# Fitting a nanobody to a VapC toxin

How do you cover a greasy patch that is ringed by charges and exposed backbone? This site on a type II toxin-antitoxin system VapC family toxin from Longimicrobium sp. poses that problem. Burying hydrocarbon is generally favorable, but polar groups that lose their water need new partners.

The target sequence: MPKPRIYLDTTIPSAFHTDRADPDMIERRATTRIWWDVAARSFELVVSDVVLQELSDGRPEQALLRLELVKNLRRLRSGPAELATALAYMRQKVMPGNPLADALHLAIASHQRCDVLVTWNYHHLANPNKLDRIKKLNAGMGLFLPRILTPKQLLEGG

The starting binder, a 118-residue nanobody: QVQLVESGGGLVRPGGSLRLSCAASGSTSGIFSMGWYRQAPGKQRELVARIFNVGLINYADSVKGRFTISRDNAKNAVYLQMNSLKPEDTAVYYCNAITTGGGTNDYWGQGTQVTVSS

Predicted complex (target, then binder):
Amino acid sequence: MPKPRIYLDTTIPSAFHTDRADPDMIERRATTRIWWDVAARSFELVVSDVVLQELSDGRPEQALLRLELVKNLRRLRSGPAELATALAYMRQKVMPGNPLADALHLAIASHQRCDVLVTWNYHHLANPNKLDRIKKLNAGMGLFLPRILTPKQLLEGG
Amino acid sequence: QVQLVESGGGLVRPGGSLRLSCAASGSTSGIFSMGWYRQAPGKQRELVARIFNVGLINYADSVKGRFTISRDNAKNAVYLQMNSLKPEDTAVYYCNAITTGGGTNDYWGQGTQVTVSS
């Protein structure tokens, strides 16, 4: 029952189905698909309402593919507590460029005690220079802090 | 190809302890996780504990607090410390490795018998 819980941000289904042809995106897609194959049998993969909303944007054929990939995953709901936490992250400017969606991903993963937030936007979500500030903010709010890792880091272990 | 060799099984009285070991050899660089499963007579094989290369750990509810999985990366080995053993822990215990690279593959050891009996 208690498989490690892994929160997927929007970049994961997006990378899985990207049709971009540049070499970095092709490599990212391949890595995401390798990771997905082992992760689906190893972990409890979850998404949130925020992820589903973001995946619905953009080209309809891509949105359908990305939503189909995650359709049977547990859907975490955002509520007033998650929003308040995300706004605290934004007020303290702990993420570079700091759109509300990225702050919500971390807030939801923290409140729902996810073991890992997996993302390709590692530098946006876990600036190493600000990680200690995020830890202090979460501790001050009585919140668990998920590890923030890429699919590549999860495959390599290290 | 990955080969797994288990050791440490045996007969023990209820409340006793055993430590199982599993050594991996061969193409070990692609190991994503290693773990222990068990199968009692007439039952399906079930997960006991699994450790991932990033240090995440999964335990079956029935063993949580009594069993501890650990890993020695230098030796490509995993261990299962089994404390407070009960008769219902009696089973053949199998080591498993999941690898990546060239597709996802499972590898299994031959199994080691654990018997908990008064």
């Amino acid at each position: 029952m208690p498989k490690p819980r892994i929160y997927l941000d929007t970049t994961i289904p997006s990378a899985f189905h990207t049709d971009r042809a540049d070499p970095d995106m092709i490599e990212r897609r391949a890595t995401t698909r390798i990771w997905w194959d082992v992760a689906a049998r190893s972990f409890e993969l979850v998404v949130s309402d925020v992820v589903l909303q973001e995946l619905s944007d953009g080209r309809p054929e891509q949105a359908l593919l990305r939503l189909e990939l995650v359709k049977n995953l547990r859907r975490l709901r955002s509520g007033p507590a998650e929003l308040a936490t995300a706004l605290a992250y934004m007020r303290q400017k702990v993420m570079p460029g700091n759109p509300l969606a990225d702050a919500l991903h971390l807030a939801i993963a923290s409140h729902q005690r996810c073991d890992v937030l997996v993302t390709w936007n590692y530098h946006h979500l876990a600036n190493p220079n600000k990680l200690d500030r995020i830890k202090k903010l979460n501790a001050g709010m009585g919140l668990f802090l998920p590890r923030i890792l890429t699919p590549k880091q999860l495959l390599e272990g290290g | 190809q990955v080969q797994l060799v288990e050791s440490g099984g045996g007969l023990v009285r209820p409340g006793g302890s055993l430590r199982l070991s599993c050594a991996a050899s061969g193409s070990t660089s692609g190991i994503f996780s290693m773990g222990w499963y068990r199968q009692a007579p007439g039952k399906q094989r079930e997960l006991v504990a699994r450790i991932f290369n990033v240090g995440l750990i999964n335990y079956a509810d029935s063993v949580k607090g009594r069993f501890t999985i650990s890993r020695d990366n230098a030796k490509n080995a995993v261990y299962l410390q089994m404390n407070s053993l009960k008769p219902e822990d009696t089973a053949v215990y199998y080591c498993n490795a999941i690898t990546t690279g060239g597709g996802t593959n499972d590898y299994w050891g031959q199994g080691t018998q654990v018997t908990v009996s008064s």

Every structure and binding outcome here is a computational prediction, and none has been measured. Residues are numbered sequentially along each chain, without an antibody numbering scheme.

The binder starts with all three binding loops engaged. CDR1 meets the target's Val38, Phe43 and Leu155, CDR2 reaches both ends of the target chain, and CDR3 lies along the helix bearing Asp37 and Arg41.

## The helix and the hydrophobic patch

The first variant puts isoleucine in place of Tyr59, which grazes target Pro2, and tryptophan in place of Asp106, which forms a salt bridge with target Arg41. Predicted binding deteriorates sharply versus the start. No reliable pose emerges. Losing the charge pair is a plausible cause, though either mutation could contribute.

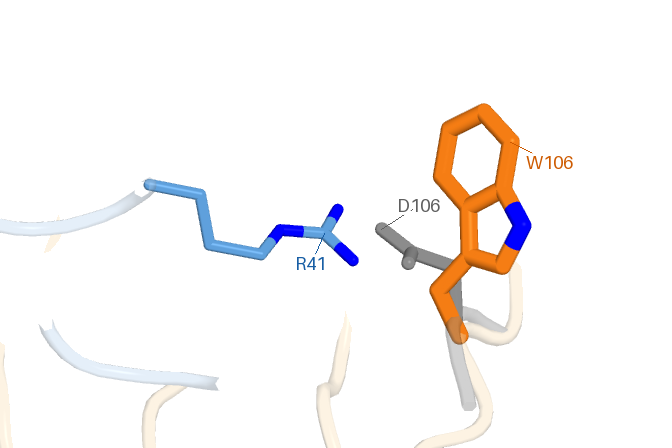
Tryptophan in place of Asp106 near target Arg41, overlaid on the earlier pose, with the old side chain gray, the new one orange and the target blue. These views use one predicted model apiece and draw its polar contacts as dashes; the text goes by what most predictions agree on, which may be fewer bonds.

Next come asparagine in place of Phe32, which rests on target Val38, Phe43 and Leu155, and histidine in place of Asn58, which contacts target Pro4. Applied to the starting design, the pair strongly disfavors modelled binding. The binder cannot be placed with confidence, perhaps because a small amide covers a nonpolar patch poorly.

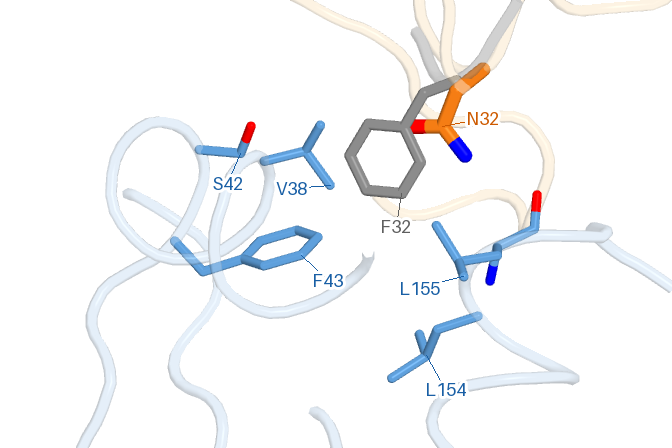
Asparagine in place of Phe32, overlaid on the earlier pose beside target Val38, Phe43 and Leu155.

## CDR2 and the target's chain ends

Binder Val54 lies against target Leu154 and Gly157, its backbone hydrogen-bonded to Arg147, while binder Thr100 touches target Val38. For leucine in place of Val54 and serine in place of Thr100, the computed verdict is very unfavorable. The new contacts are uncertain. Leucine's different branching or the loss of threonine's methyl group may spoil the fit.

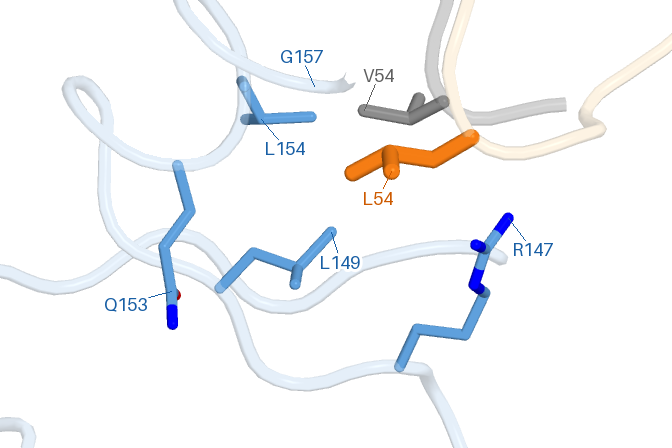
Leucine in place of Val54, near target Arg147, Leu154 and Gly157.

Another variant has isoleucine in place of Val54, at that same spot, and leucine in place of Tyr59, beside target Pro2. It is predicted to perform better than the start and becomes the best design so far.

Ile54 keeps valine's contacts and adds target Leu149, while Leu59 makes a backbone-to-backbone hydrogen bond with target Met1. Binder Leu56 loses touch with target Phe43 and Val116. The extra nonpolar reach or the new backbone pairing could explain the gain, and both mutations carry forward.

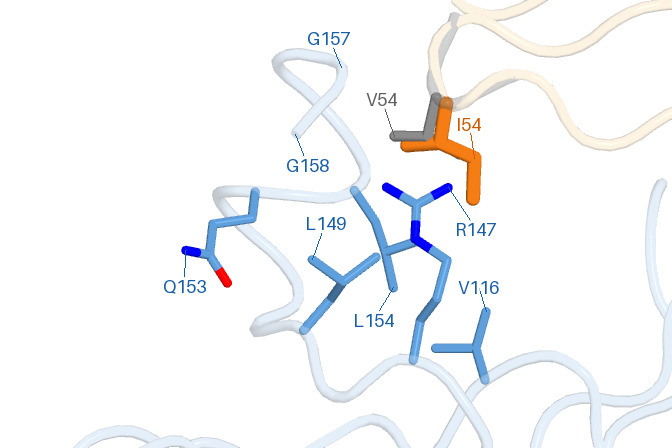
Isoleucine in place of Val54, among target Arg147, Leu149, Leu154 and Gly157.

## Around Val38 and Pro4

Now leucine goes in place of Phe32, on the hydrophobic patch, and aspartate in place of Ile98, which brushes target Val38 and Arg41. Computationally, this binder compares very unfavorably with the best design so far. It finds no dependable orientation. Leucine may cover less of the patch than the ring does, and aspartate may be costly to bury.

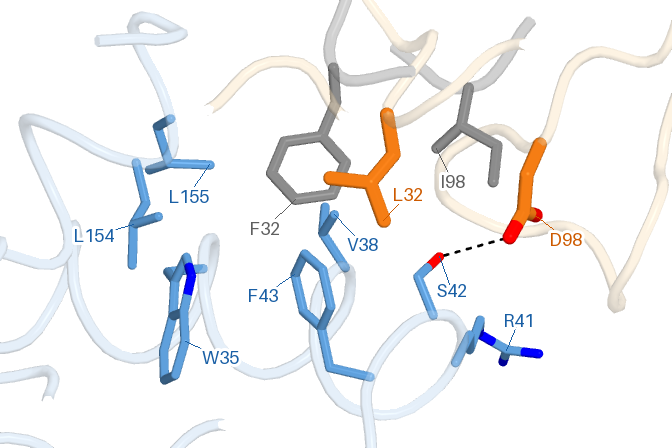
Leucine in place of Phe32 and aspartate in place of Ile98, with target Val38, Arg41, Phe43 and Leu155.

The next pair is leucine in place of Ile57, which skims target Pro4, and serine in place of Thr99, which has no lasting target contact. The expected affinity exceeds that of the best design so far, and both mutations are kept. Leu57 only grazes target Met1 and Pro4, and Ser99 has no steady partner, so these contacts do not explain the gain.

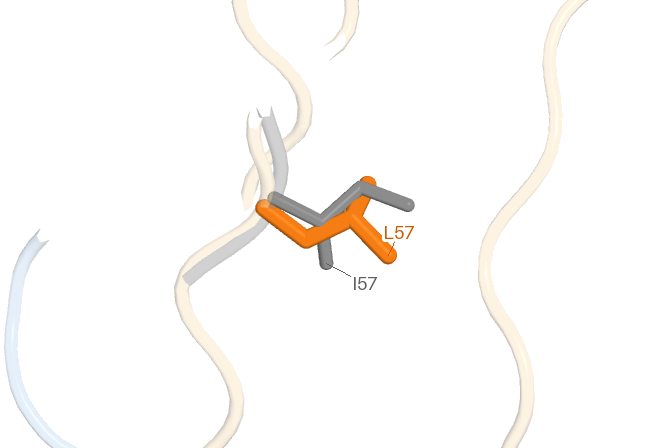
Leucine in place of Ile57, with no target residue close enough to draw.

In this updated design, binder Ile98 sits against target Arg41. With tryptophan in place of Ile98 and methionine in place of the lightly engaged Leu57, predicted binding deteriorates steeply. No convincing complex forms in the model. The bulky indole may crowd the target helix, although methionine could share the blame.

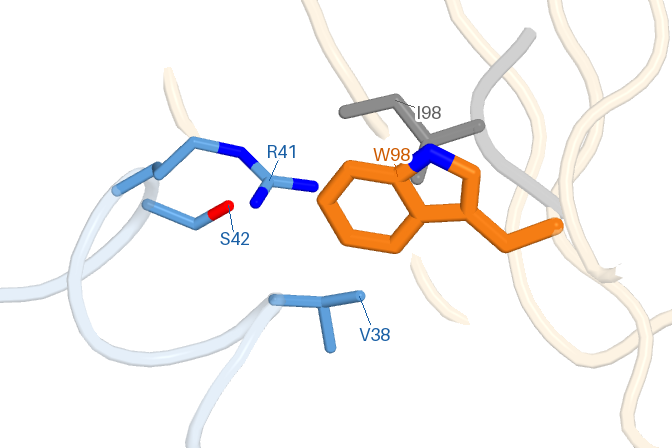
Tryptophan in place of Ile98, beside target Val38, Arg41 and Ser42.

Valine in place of Leu56, which now contacts target Pro4 and Asp115, comes with aspartate in place of Ile98, next to target Arg41. Together they strongly disfavor computed binding. The pose is unresolved. Valine may be too short, and the recurrence of Asp98 suggests that a nearby arginine does not guarantee a home for an acid.

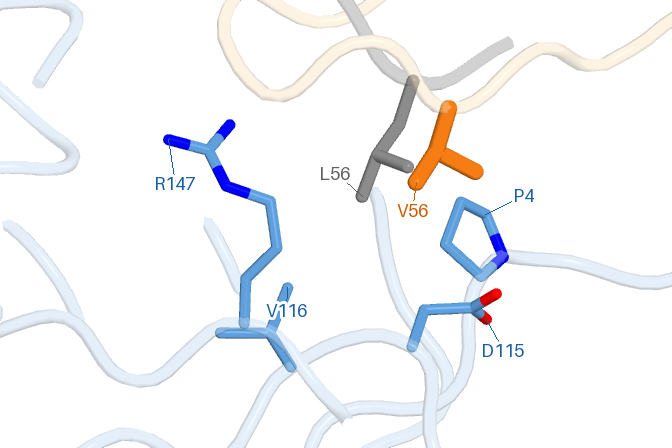
Valine in place of Leu56, near target Pro4, Asp115 and Val116.

Binder Thr100 at this stage touches target Ile34, Val38 and Leu155, and binder Asp106 still pairs with target Arg41. For serine in place of Thr100 and glutamate in place of Asp106, the predicted verdict is heavily unfavorable. No trustworthy contacts can be assigned. Both swaps look conservative, but a missing methyl or a longer acid may upset a close fit.

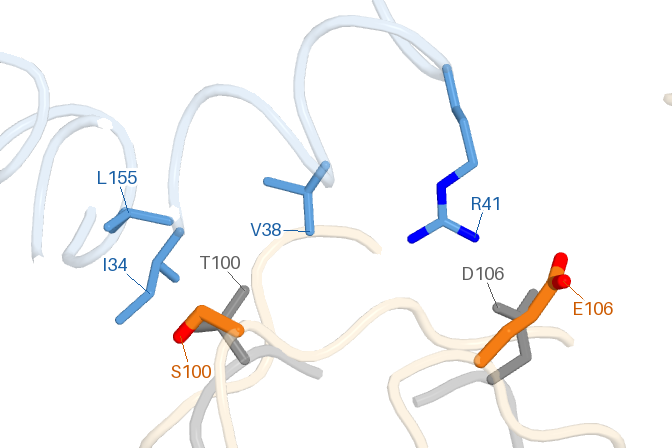
Serine in place of Thr100 and glutamate in place of Asp106, with target Ile34, Val38, Arg41 and Leu155.

## Beside Lys3 and Leu154

A single mutation puts glutamate in place of Asn58, which now lies against target Lys3. This form performs better in the model than the best design so far, and replaces it.

Glu58 still contacts Lys3. Binder Leu57 settles against target Met1, while binder Asp61 loses a hydrogen bond to that residue's backbone and binder Thr100 leaves target Ile34. Attraction between the acid and the lysine is a reasonable explanation, though no salt bridge appears.

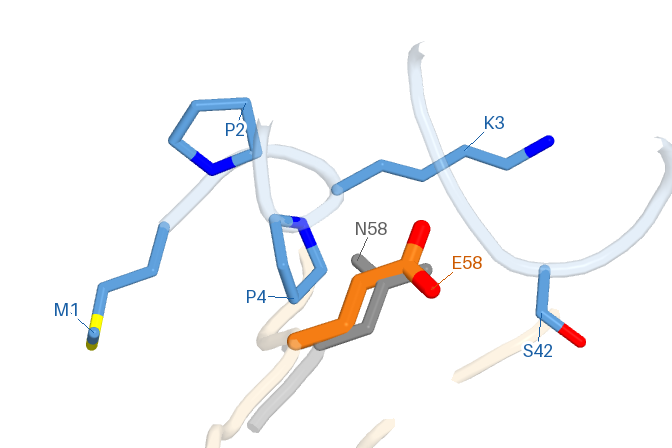
Glutamate in place of Asn58, alongside target Met1, Pro2, Lys3 and Pro4.

The following variant has glutamate in place of Ile54, which touches target Leu154 and Gly157, and tyrosine in place of Leu59, the backbone partner of target Met1. Computationally, it binds far less favorably than the best design so far. Its placement is uncertain. A charge against Leu154 may be costly even with target Arg147 nearby, and restoring tyrosine may also hurt.

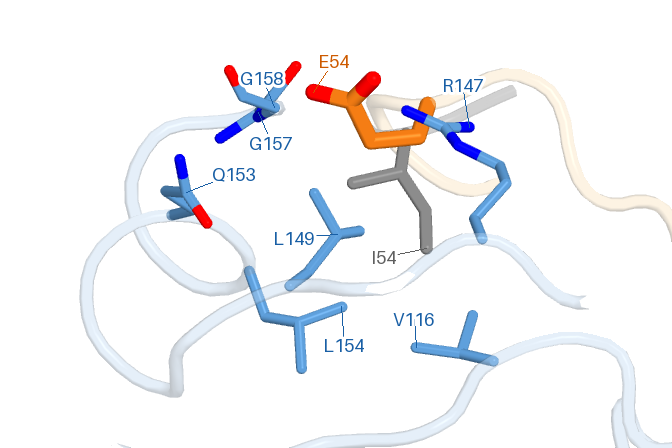
Glutamate in place of Ile54, overlaid on the earlier pose near target Arg147, Leu149 and Leu154.

Then come alanine in place of Ile54, in the same niche, and asparagine in place of Glu58, beside target Lys3. The predicted affinity trails that of the best design so far.

Ala54 keeps the backbone bond to target Arg147 and the contact with Leu154 but loses Gly157, and Asn58 shifts to target Pro4. Binder Asn53 trades its Leu154 hydrogen bond and Gly157 contact for packing against target Leu155 and Glu156, while binder Leu56 swaps target Asp115 for Phe43. Undoing Glu58 probably accounts for some of the decline, so alanine's own cost is unclear.

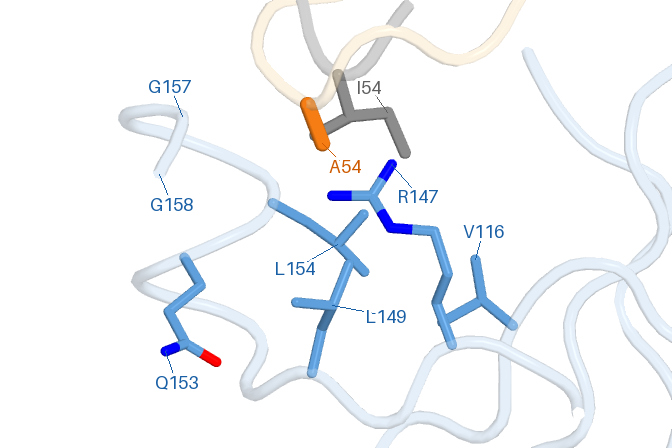
Alanine in place of Ile54, with target Arg147, Leu154 and Gly157.

## Arg41 and the C-terminal backbone

In CDR3, threonine goes in place of Ile98, now just brushing target Val38, Arg41 and Ser42, and tyrosine in place of Asp106, the partner of Arg41. Modelled binding deteriorates greatly. No clear binding mode remains. Neutral tyrosine cannot make the salt bridge, which may matter, as may the smaller, more polar threonine.

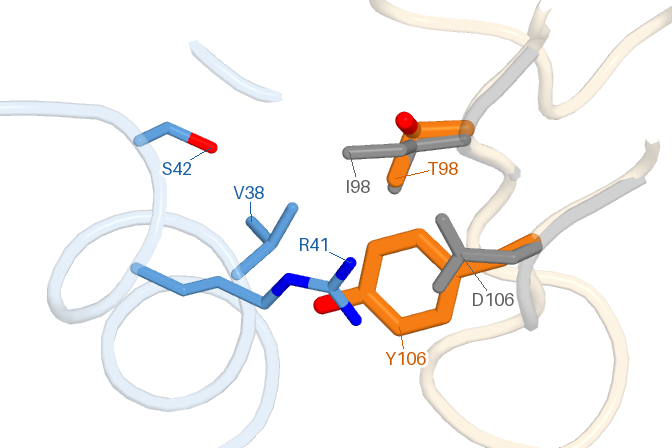
Tyrosine in place of Asp106 and threonine in place of Ile98, overlaid on the earlier pose by target Val38, Arg41 and Ser42.

Isoleucine in place of Phe32 and threonine in place of Asp106 alter the residues facing the target's hydrophobic patch and Arg41, respectively. Applied to the best design so far, they strongly disfavor predicted binding. The complex is poorly defined, and losing the ring, the charge or both could be responsible.

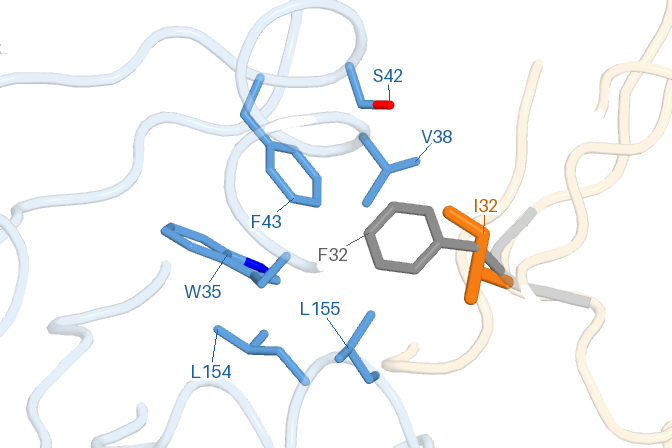
Isoleucine in place of Phe32, overlaid on the earlier pose near target Val38, Phe43 and Leu155.

Binder Asn53 hydrogen-bonds to the backbone of target Leu154 and Leu155 and rests against Gly157. For aspartate in place of Asn53 alone, the computed verdict is strongly unfavorable. No credible pose survives. Asparagine's amide can donate hydrogen bonds to the carbonyl oxygens at a helix end, whereas aspartate, despite its similar shape, would probably repel them.

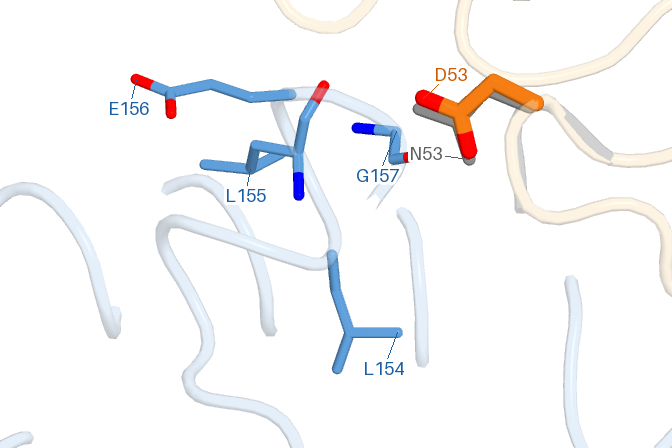
Aspartate in place of Asn53, beside target Leu154, Leu155, Glu156 and Gly157.

Valine in place of Leu57, which leans on target Met1, accompanies serine in place of Asp106, opposite target Arg41. This form is predicted to perform far worse than the best design so far. Val57 merely skims target Pro2 and Pro4, and Ser106 has no steady contact. The missing salt bridge is a likely contributor, along with the lost Met1 packing.

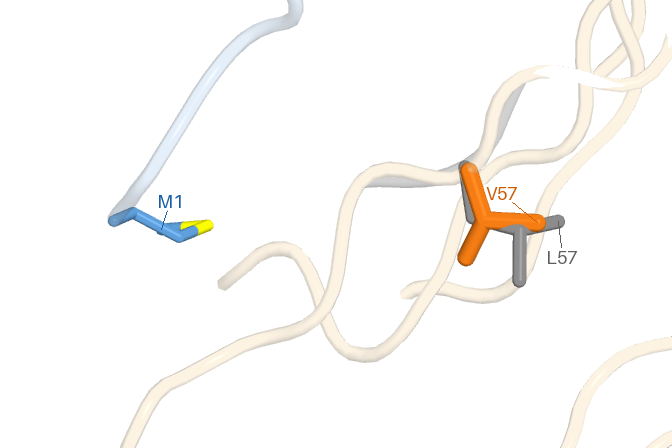
Valine in place of Leu57, near target Met1.

## The whole interface

The best design overall is the one that introduces Glu58, and it also carries Ile54, Leu57, Leu59 and Ser99. Its interface is confidently modelled, and it is predicted to bind far better than the start.

Its sequence: QVQLVESGGGLVRPGGSLRLSCAASGSTSGIFSMGWYRQAPGKQRELVARIFNIGLLELADSVKGRFTISRDNAKNAVYLQMNSLKPEDTAVYYCNAISTGGGTNDYWGQGTQVTVSS

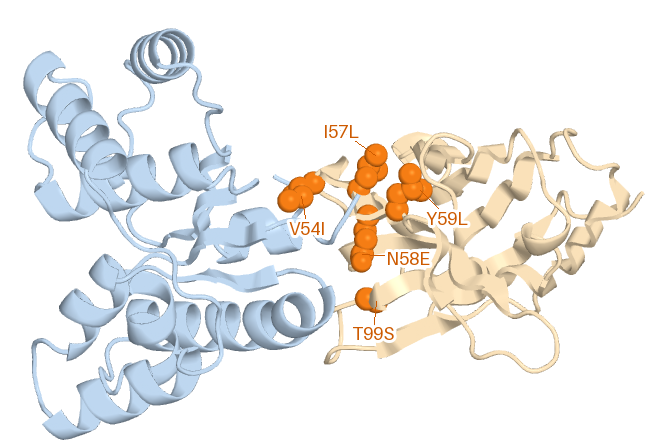
The final complex, with the target pale blue, the binder pale orange and side chains that differ from the start as orange spheres.

The predictions favor a binder with aromatic Phe32 on the hydrophobic patch, the Asn53 amide against the target's C-terminal backbone, and short, acidic Asp106 at target Arg41. They also favor branched, nonpolar Ile54 by target Leu154, acidic Glu58 by target Lys3, and leucines at 56, 57 and 59 along the target's N-terminus. Binder Thr100 covers target Val38 and Leu155. Binder Phe52, on target Pro4, Ser42 and Phe43, and binder Thr104, hydrogen-bonded to target Asp37, complete the interface but are never varied.

The evidence is cleanest at binder positions 53 and 58, the only ones mutated alone. With that caution, the predictions argue against acids at 53, 54 or 98, replacing Ile98 with a bulky or polar residue, trimming Leu56 or Thr100, and giving up Phe32 or Asp106, even for a chemically similar side chain.